A nanobody against a TerB family tellurite resistance protein

The target was the TerB family tellurite resistance protein of Weissella confusa, possibly a single domain of it: MFLNFLNKREQKDFIELVKLSFEHSSPMNEQEERFMNALRVETELQKYEFKDVPYEELIMHFQSSTKKVKRAIFIELAGVADADEVVDDAEEDWLMTVGTDLGFRDLEMKRMLNWMTDFNDLLDEGYDMIER

The starting nanobody, numbered sequentially along its chain, was: QVQLVESGGGLVQAGGSLRLSCTASGYIFILYVMAWYRQAPGKERELVAAISGDGNTFYADSVKGRFTISRDNTKNTVSLQMDSLKPEDTAVYYCNALRLFGPKSKDFDFWGQGTQVTVSS

Co-folded model of the target and the binder:
Amino acid sequence: MFLNFLNKREQKDFIELVKLSFEHSSPMNEQEERFMNALRVETELQKYEFKDVPYEELIMHFQSSTKKVKRAIFIELAGVADADEVVDDAEEDWLMTVGTDLGFRDLEMKRMLNWMTDFNDLLDEGYDMIER
Amino acid sequence: QVQLVESGGGLVQAGGSLRLSCTASGYIFILYVMAWYRQAPGKERELVAAISGDGNTFYADSVKGRFTISRDNTKNTVSLQMDSLKPEDTAVYYCNALRLFGPKSKDFDFWGQGTQVTVSS
Repeated sequence: MFLNFLNKREQKDFIELVKLSFEHSSPMNEQEERFMNALRVETELQKYEFKDVPYEELIMHFQSSTKKVKRAIFIELAGVADADEVVDDAEEDWLMTVGTDLGFRDLEMKRMLNWMTDFNDLLDEGYDMIER
Repeated sequence: QVQLVESGGGLVQAGGSLRLSCTASGYIFILYVMAWYRQAPGKERELVAAISGDGNTFYADSVKGRFTISRDNTKNTVSLQMDSLKPEDTAVYYCNALRLFGPKSKDFDFWGQGTQVTVSS
């Protein structure tokens, strides 16, 4: 939804970061692969070859990005972290680590995470009202 | 809950054409990347074509130039026009809808039941 705030270089770095998020403990599962495919279609990066950029290098690249872009990155990454329907402390710790490294305070990050949950809940409620 | 209903499959001779259709209901269609996957006997399911809400398209190399994906957001319909069909295109074709945005614990990745495409030589 917010990836259009990123330029093409930032989008490439973002999908590298998503790959790291999905592979933090094991290879991507089929649902994560489909999510990655959809993400590459959205950003027109279907032909981009992953370079497996190290985490620290990605963070260094993002230091030159605007705060607006960093917020978009964090919000989009928060949406990615829930892709396997498993809520665990390791995924939240990863998100908080990335957000801290992008320069956000804990309260800012928690607000963005809560907004993501509220947005989806409002969509579900809207559909429930229509489909009654 | 998103529901996906495929149609348009069938038997066709090599060189022929088919048009698959998939109608989505229940969710904001523009939020989903729509895709066609296929699974031939004894093979894994593979991505054939995809289209984003903004109209960005992808085609697998094996179908590029022969297949065309399109979406009609007013009818919540995605279509796959398949031209110059070959026997190796024989498979069950599945419609997929995946939402990139929002919590993934609900309603983000959906499959249709599939429609058989058979291309005879």

All structures and binding effects described here were computed, and none was measured.

The first candidate, p.Thr57Ile/p.Arg99Ser, ranked lower than the starting design and was dropped. In CDR2, the backbone of Thr57 had hydrogen-bonded to target Gln46, whereas isoleucine made no lasting contact. In CDR3, Arg99 had brushed target Phe35 and Asn120, and serine reached only Phe35. Nearby binder residues also lost contacts, so the loops may have settled less well.

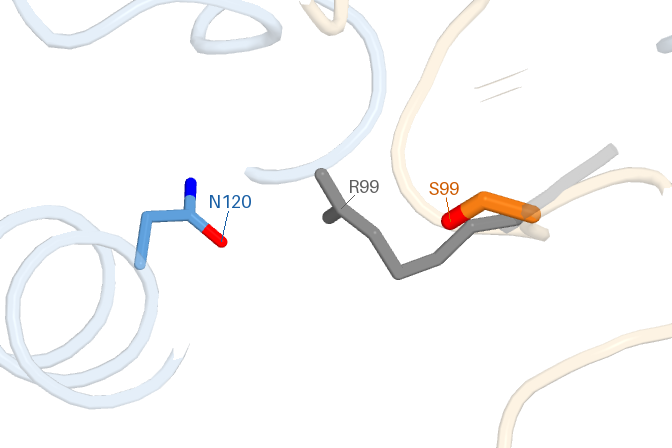
Position 99 (p.Arg99Ser) near target Asn120, with the old side chain gray, the new one orange and target residues blue. In every panel, a dashed line is a polar contact in that particular model; the description keeps to bonds found in a majority of the models.

With p.Tyr27Met/p.Lys104Gln, predicted binding was stronger, and this became the best design so far. In CDR1, methionine only grazed target Tyr127, against which tyrosine had rested. In CDR3, Lys104 had lain against target Asp82, while glutamine lightly touched the stretch from Gly79 to Asp82. Binder Lys106 also lost its salt bridge to target Asp124. These looser contacts did not explain the gain.

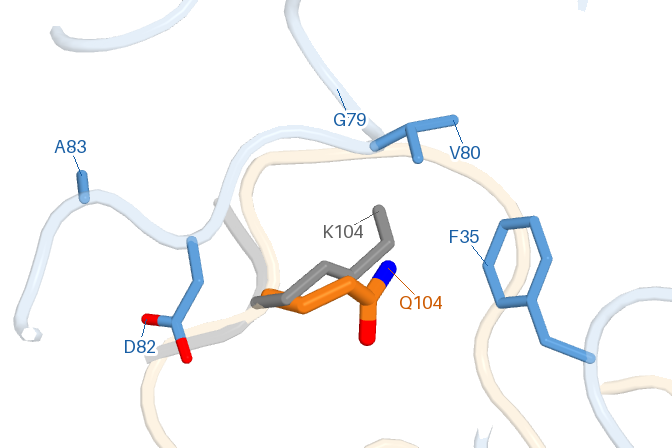
The p.Lys104Gln site with target Phe35, Gly79, Val80, Asp82 and Ala83.

Adding p.Met27Leu/p.Phe108Ser left the rank essentially unchanged, and neither substitution was kept. Leucine skimmed target Tyr127 as methionine had. In CDR3, Phe108 had nestled against target Phe22, Gln31, Glu32 and Phe35, but serine kept only a trace of contact with Gln31. The ring seemed dispensable here, perhaps offset by new contacts from binder Tyr37 and Phe58 to target Asn37 and Val41.

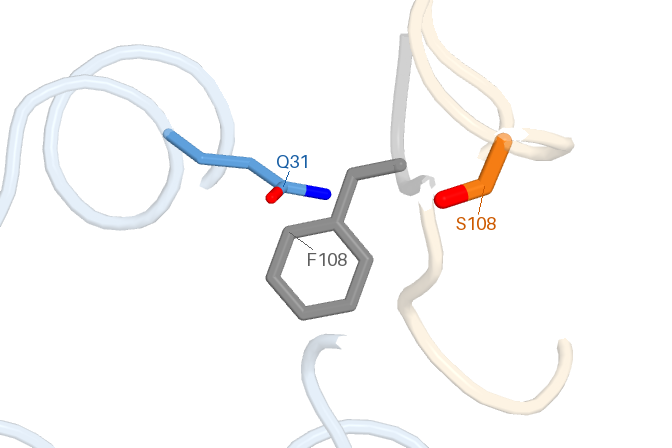
The p.Phe108Ser site near target Gln31, with the old binder laid onto the new pose.

The CDR3 pair p.Leu100Val/p.Asp107Tyr was computed to be unfavorable. Valine met the same target residues as leucine (Phe35, Ala38, Leu39 and Glu42), and tyrosine exchanged a faint contact with target Gln31 for packing against Asp124 and Tyr127. The shorter valine may have filled its site less well, although the contacts showed no clear cause.

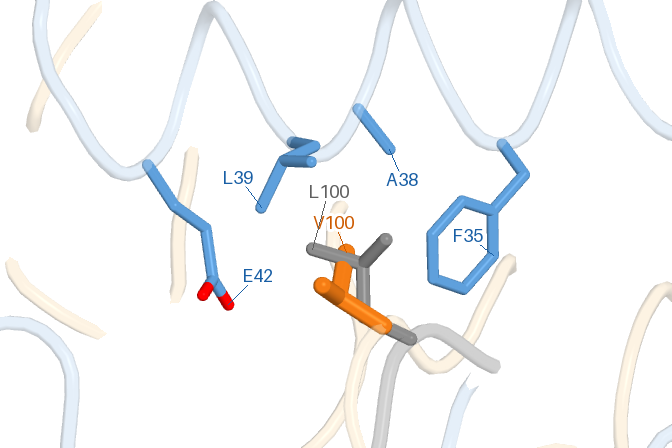
The p.Leu100Val site among target Phe35, Ala38, Leu39 and Glu42.

Candidate p.Phe101Ile/p.Phe108Leu ranked far lower. In CDR3, Phe101 had occupied a largely hydrophobic pocket formed by target Met1, Phe2, Ile75, Glu76, Trp115, Met116 and Phe119. Isoleucine reached only Met1 and Phe119, while Leu108 kept target Gln31 and Phe35. Since even serine had been tolerated at 108, the underfilled pocket was the likelier cause.

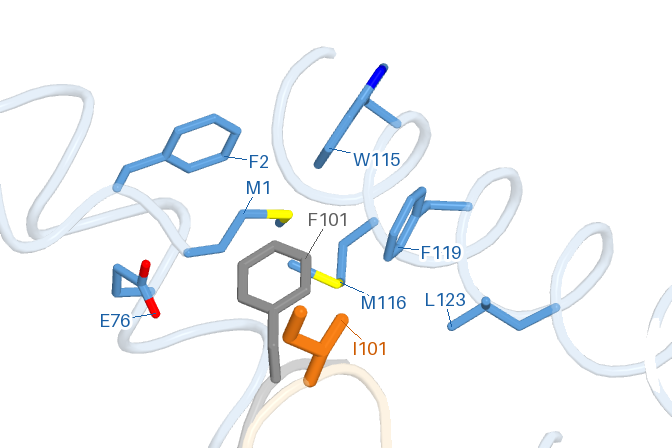
The p.Phe101Ile site with target Met1, Phe2, Glu76, Trp115, Met116, Phe119 and Leu123.

Predicted binding hardly moved with p.Leu31Met/p.Gln104Gly, and the pair was set aside. In CDR1, methionine took over leucine's contact with target Leu123, one flexible hydrophobic side chain replacing another. Glycine lay loosely near target Asp82 and Asn120, suggesting that the glutamine side chain had contributed little.

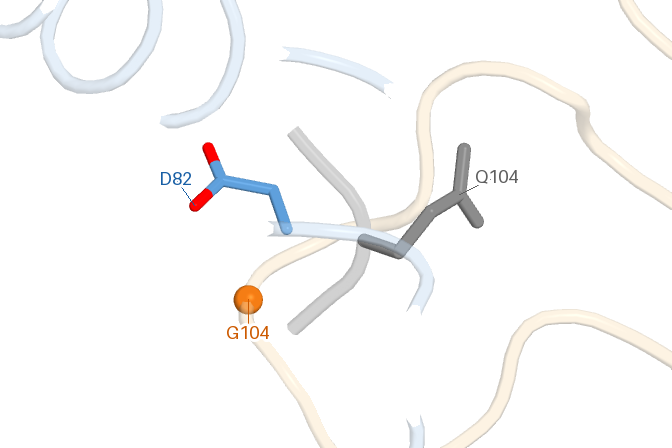
The p.Gln104Gly site near target Asp82, with the old binder laid onto the new pose.

The combination p.Asp54Glu/p.Asp109Leu was computed to be strongly unfavorable, and the nanobody could no longer be placed reliably. In CDR2, Asp54 had sat near the like charge of target Glu42, and glutamate preserved that charge. In CDR3, Asp109 had formed a salt bridge with target Arg34 and a hydrogen bond with Gln31. Leucine's side chain could make neither, a plausible source of the loss.

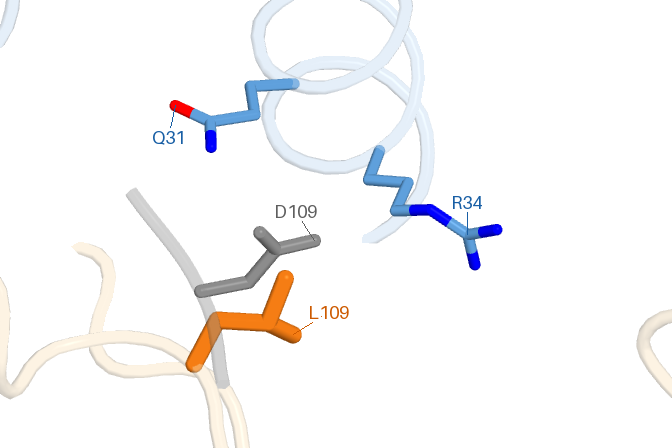
The p.Asp109Leu site with target Gln31 and Arg34.

Candidate p.Ala50Ile/p.Ser105Lys ranked about level with the best design so far and was not adopted. In CDR2, isoleucine added target Asn37 to alanine's contact with Val41. In CDR3, serine had just reached target Asp82, whereas lysine lay along the acidic Asp84 and Glu85. Despite the complementary charge, no salt bridge appeared, and the added contacts brought no net benefit.

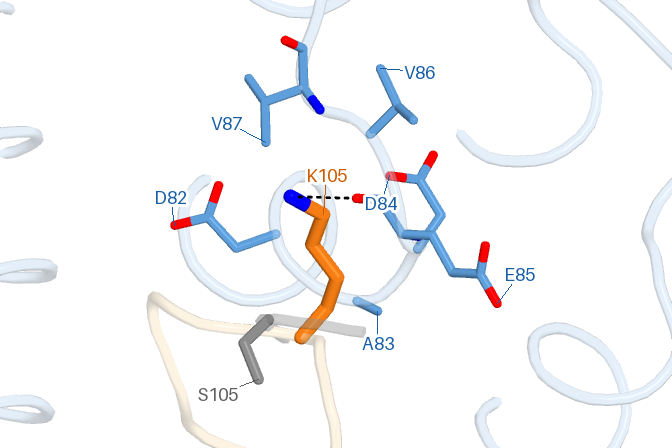
The p.Ser105Lys site beside target residues Asp82 to Val87.

Predicted binding was weaker for p.Gly26Tyr/p.Leu98Thr. In CDR1, tyrosine remained as marginal to target Tyr127 and Glu131 as glycine had been. In CDR3, Leu98 had covered Arg34, Phe35 and Ala38 on a target helix, and threonine lost Arg34. A shorter, more polar side chain probably suited this surface less well.

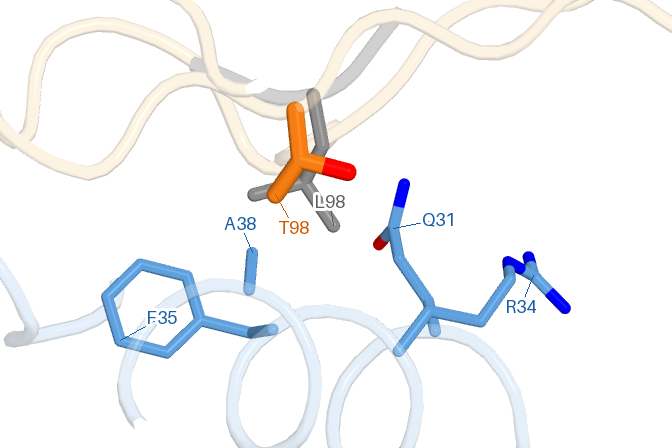
The p.Leu98Thr site with target Gln31, Arg34, Phe35 and Ala38.

Introducing p.Ser52Gly/p.Phe101Gly lowered the rank sharply. Position 52, in CDR2, touched target Val41 and Glu42 only lightly with either residue. Gly101 had no side chain to put into the hydrophobic pocket and merely skirted target Met1, Gly79, Met116 and Asn120. The vacancy probably dominated, though binder Asn56 and Asp109 also lost hydrogen bonds.

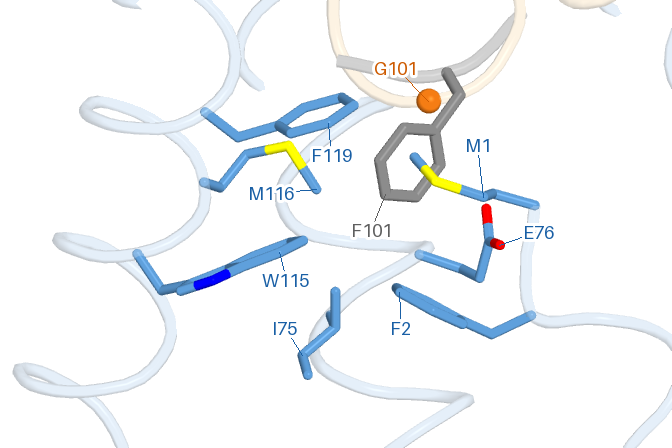
The p.Phe101Gly site with target Met1, Phe2, Ile75, Glu76, Trp115, Met116 and Phe119.

For p.Leu31Val/p.Phe101Arg, predicted binding was much weaker. Val31 left target Leu123 and only brushed Tyr127. Arg101 formed a salt bridge with target Glu76 but gave up the ring's hydrophobic contacts, and the nanobody shifted on the target. An ion pair was apparently a poor exchange for buried nonpolar surface.

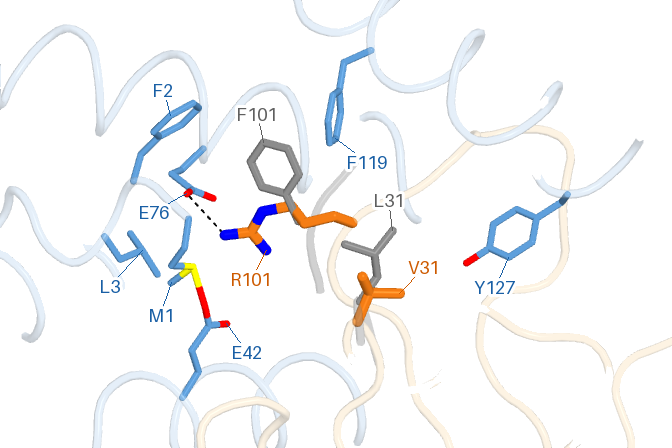
The p.Leu31Val/p.Phe101Arg sites with target Met1, Phe2, Leu3, Glu42, Glu76, Phe119 and Tyr127.

Candidate p.Val33Glu/p.Asp107Glu ranked much lower, with no dependable binding geometry. In CDR1, Val33 had rested on target Ala38, while Asp107 had only grazed target Gln31. The change at 107 conserved the charge, so the likelier problem was a new carboxylate facing a nonpolar patch near target Glu42.

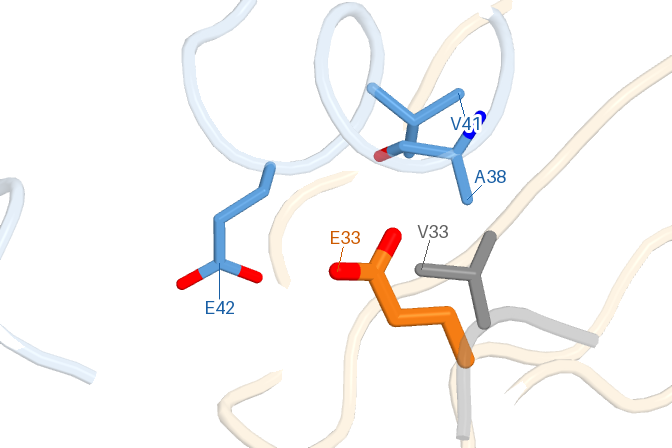
The p.Val33Glu site with target Ala38, Val41 and Glu42.

The substitutions p.Asn96Ser/p.Phe108Met were computed to be highly unfavorable and left the nanobody's placement uncertain. Asn96, at the base of CDR3, had made slight contact with target Arg34, and Phe108 had sat against the patch around target Gln31 and Phe35. The earlier tolerance of Ser108 argued against ring loss alone. Asn96 may have supported the loop's shape, but this was not tested separately.

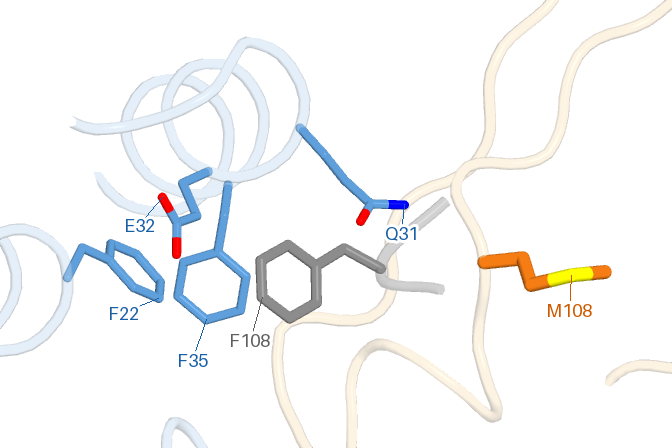
The p.Phe108Met site with target Phe22, Gln31, Glu32 and Phe35, the variant laid onto the earlier design's pose.

With p.Asn56Gly/p.Asp109Ser, the rank fell steeply and no convincing complex emerged. In CDR2, Asn56 had hydrogen-bonded to the backbone of target Glu42 and leaned against Glu44. Glycine removed that side chain, while serine removed the charge that paired with target Arg34. Either loss could have mattered.

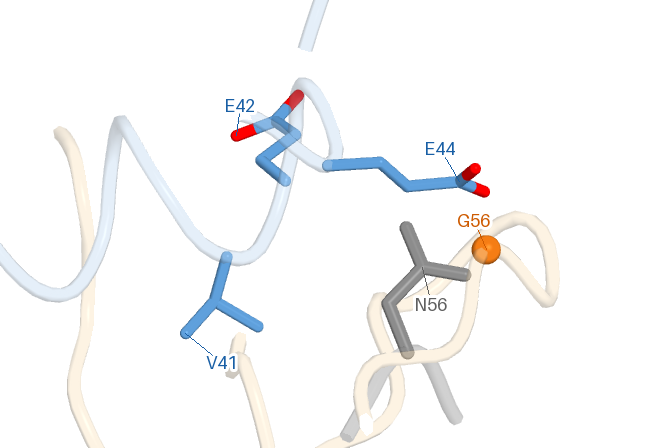
The p.Asn56Gly site with target Val41, Glu42 and Glu44.

Candidate p.Phe58Ser/p.Leu98Phe showed far weaker predicted binding. In CDR2, Ser58 still touched target Gln46, and Phe98 met Arg34, Phe35 and Ala38 as leucine had. However, binder Phe101 lost target Phe2 and Trp115, and Asp109 lost its hydrogen bond to Gln31. The bulkier residue at 98 may have displaced CDR3, although removing the ring at 58 could also have contributed.

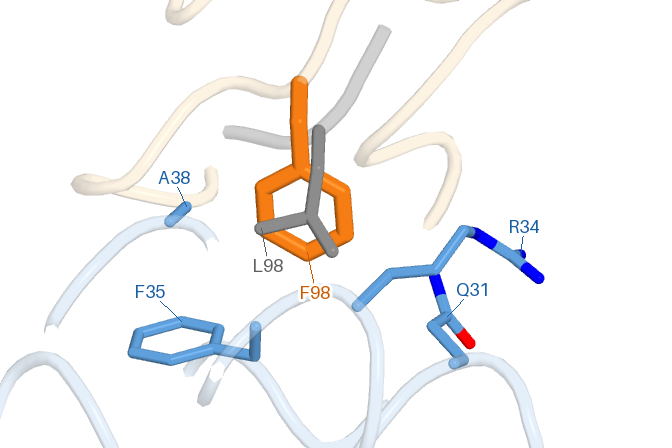
The p.Leu98Phe site with target Gln31, Arg34, Phe35 and Ala38.

The adjacent substitutions p.Leu100Asp/p.Phe101Trp ranked far below the best design so far. Aspartate lost leucine's contact with target Leu39 and put a negative charge near Glu42. Tryptophan touched target Met1, Phe119 and Leu123 but missed much of phenylalanine's pocket. Charge repulsion and a poorly fitting ring were both plausible causes.

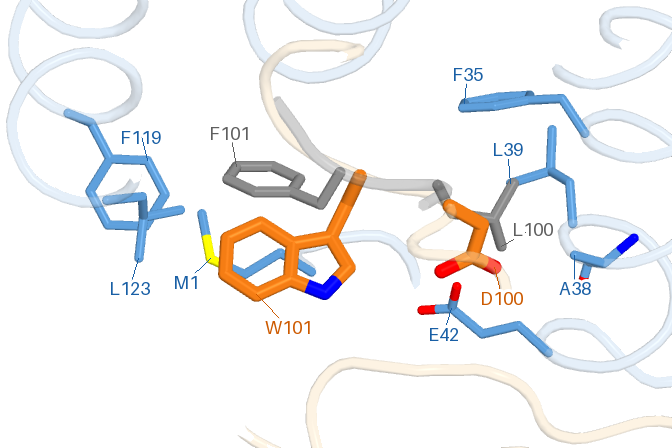
The p.Leu100Asp/p.Phe101Trp sites with target Met1, Phe35, Ala38, Leu39, Glu42, Phe119 and Leu123.

Predicted binding dropped greatly with p.Pro103Ser/p.Asp109Asn, and the binding mode became unreliable. Pro103 had only lightly touched target Gly79, Ala81 and Asn120, but its ring may have stiffened CDR3. Asparagine resembled aspartate in shape yet could not form the salt bridge to target Arg34. Every replacement of Asp109 had removed its charge and coincided with an uncertain complex, though always alongside another substitution.

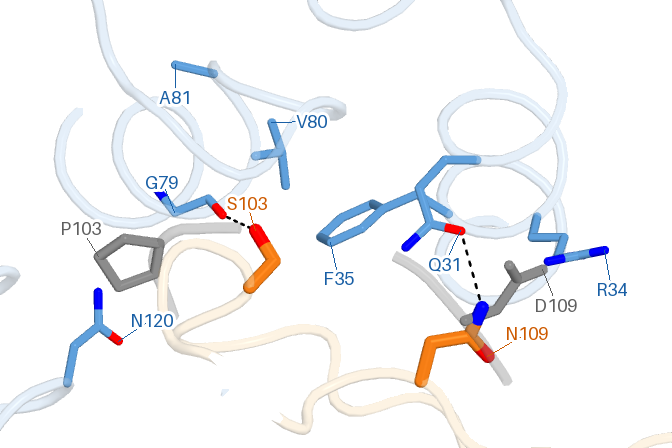
The p.Pro103Ser/p.Asp109Asn sites with target Gln31, Arg34, Phe35, Gly79, Val80, Ala81 and Asn120.

Candidate p.Gly102Leu/p.Gln104Gly ranked higher and became the best design so far. Gly102 had hovered near target Gly79 and Met116, whereas leucine settled against Ile75, Trp115, Met116 and Phe119, sharing the hydrophobic pocket with Phe101, which gave up Trp115. Gly104 replaced glutamine's light contacts with a backbone-to-backbone hydrogen bond to target Ala83, and binder Pro103 now packed against target Phe35 and Gly79. Gly104 had brought no gain when paired with Met31, which suggested that leucine was important, perhaps with glycine letting the loop adjust around it.

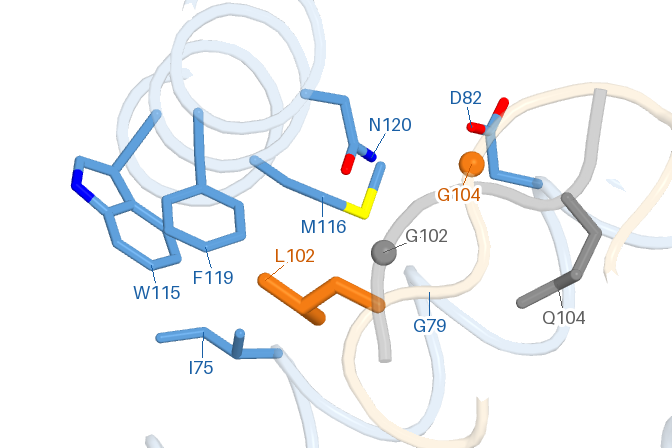
The p.Gly102Leu/p.Gln104Gly sites with target Ile75, Gly79, Asp82, Trp115, Met116, Phe119 and Asn120.

This design was the best overall, ranking far higher than the start, with a confidently predicted interface. It carried p.Tyr27Met/p.Gly102Leu/p.Lys104Gly, position 104 having passed through glutamine, and its sequence was: QVQLVESGGGLVQAGGSLRLSCTASGMIFILYVMAWYRQAPGKERELVAAISGDGNTFYADSVKGRFTISRDNTKNTVSLQMDSLKPEDTAVYYCNALRLFLPGSKDFDFWGQGTQVTVSS

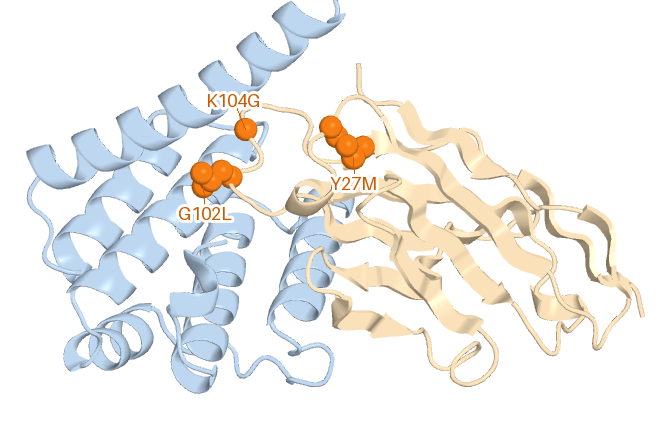
The whole final complex, with the target pale blue, the binder pale orange and side chains that differ from the start as orange spheres.

Taken together, the predictions favored a hydrophobic CDR3 fitted closely to the target's helices. Binder Phe101 served target Met1, Phe2 and Phe119, and Leu102 extended the packing to Ile75, Trp115 and Met116. Leucines at 98 and 100 suited the face around target Phe35 and Ala38, with nonpolar Val33 alongside. Proline at 103 and glycine at 104 suited the turn near target Ala83. Among polar contacts, the predictions favored keeping Asp109 opposite target Arg34 and, less certainly, the CDR2 hydrogen bonds from Asn56 and Thr57. Positions 27, 50 and 105 appeared more permissive.

Because substitutions came in pairs, these preferences remained inferences. The predictions argued against replacing Phe101 with a smaller, larger or charged residue, shrinking or enlarging Leu98, placing acids at 33 or 100 near target Glu42, and removing the negative charge at 109.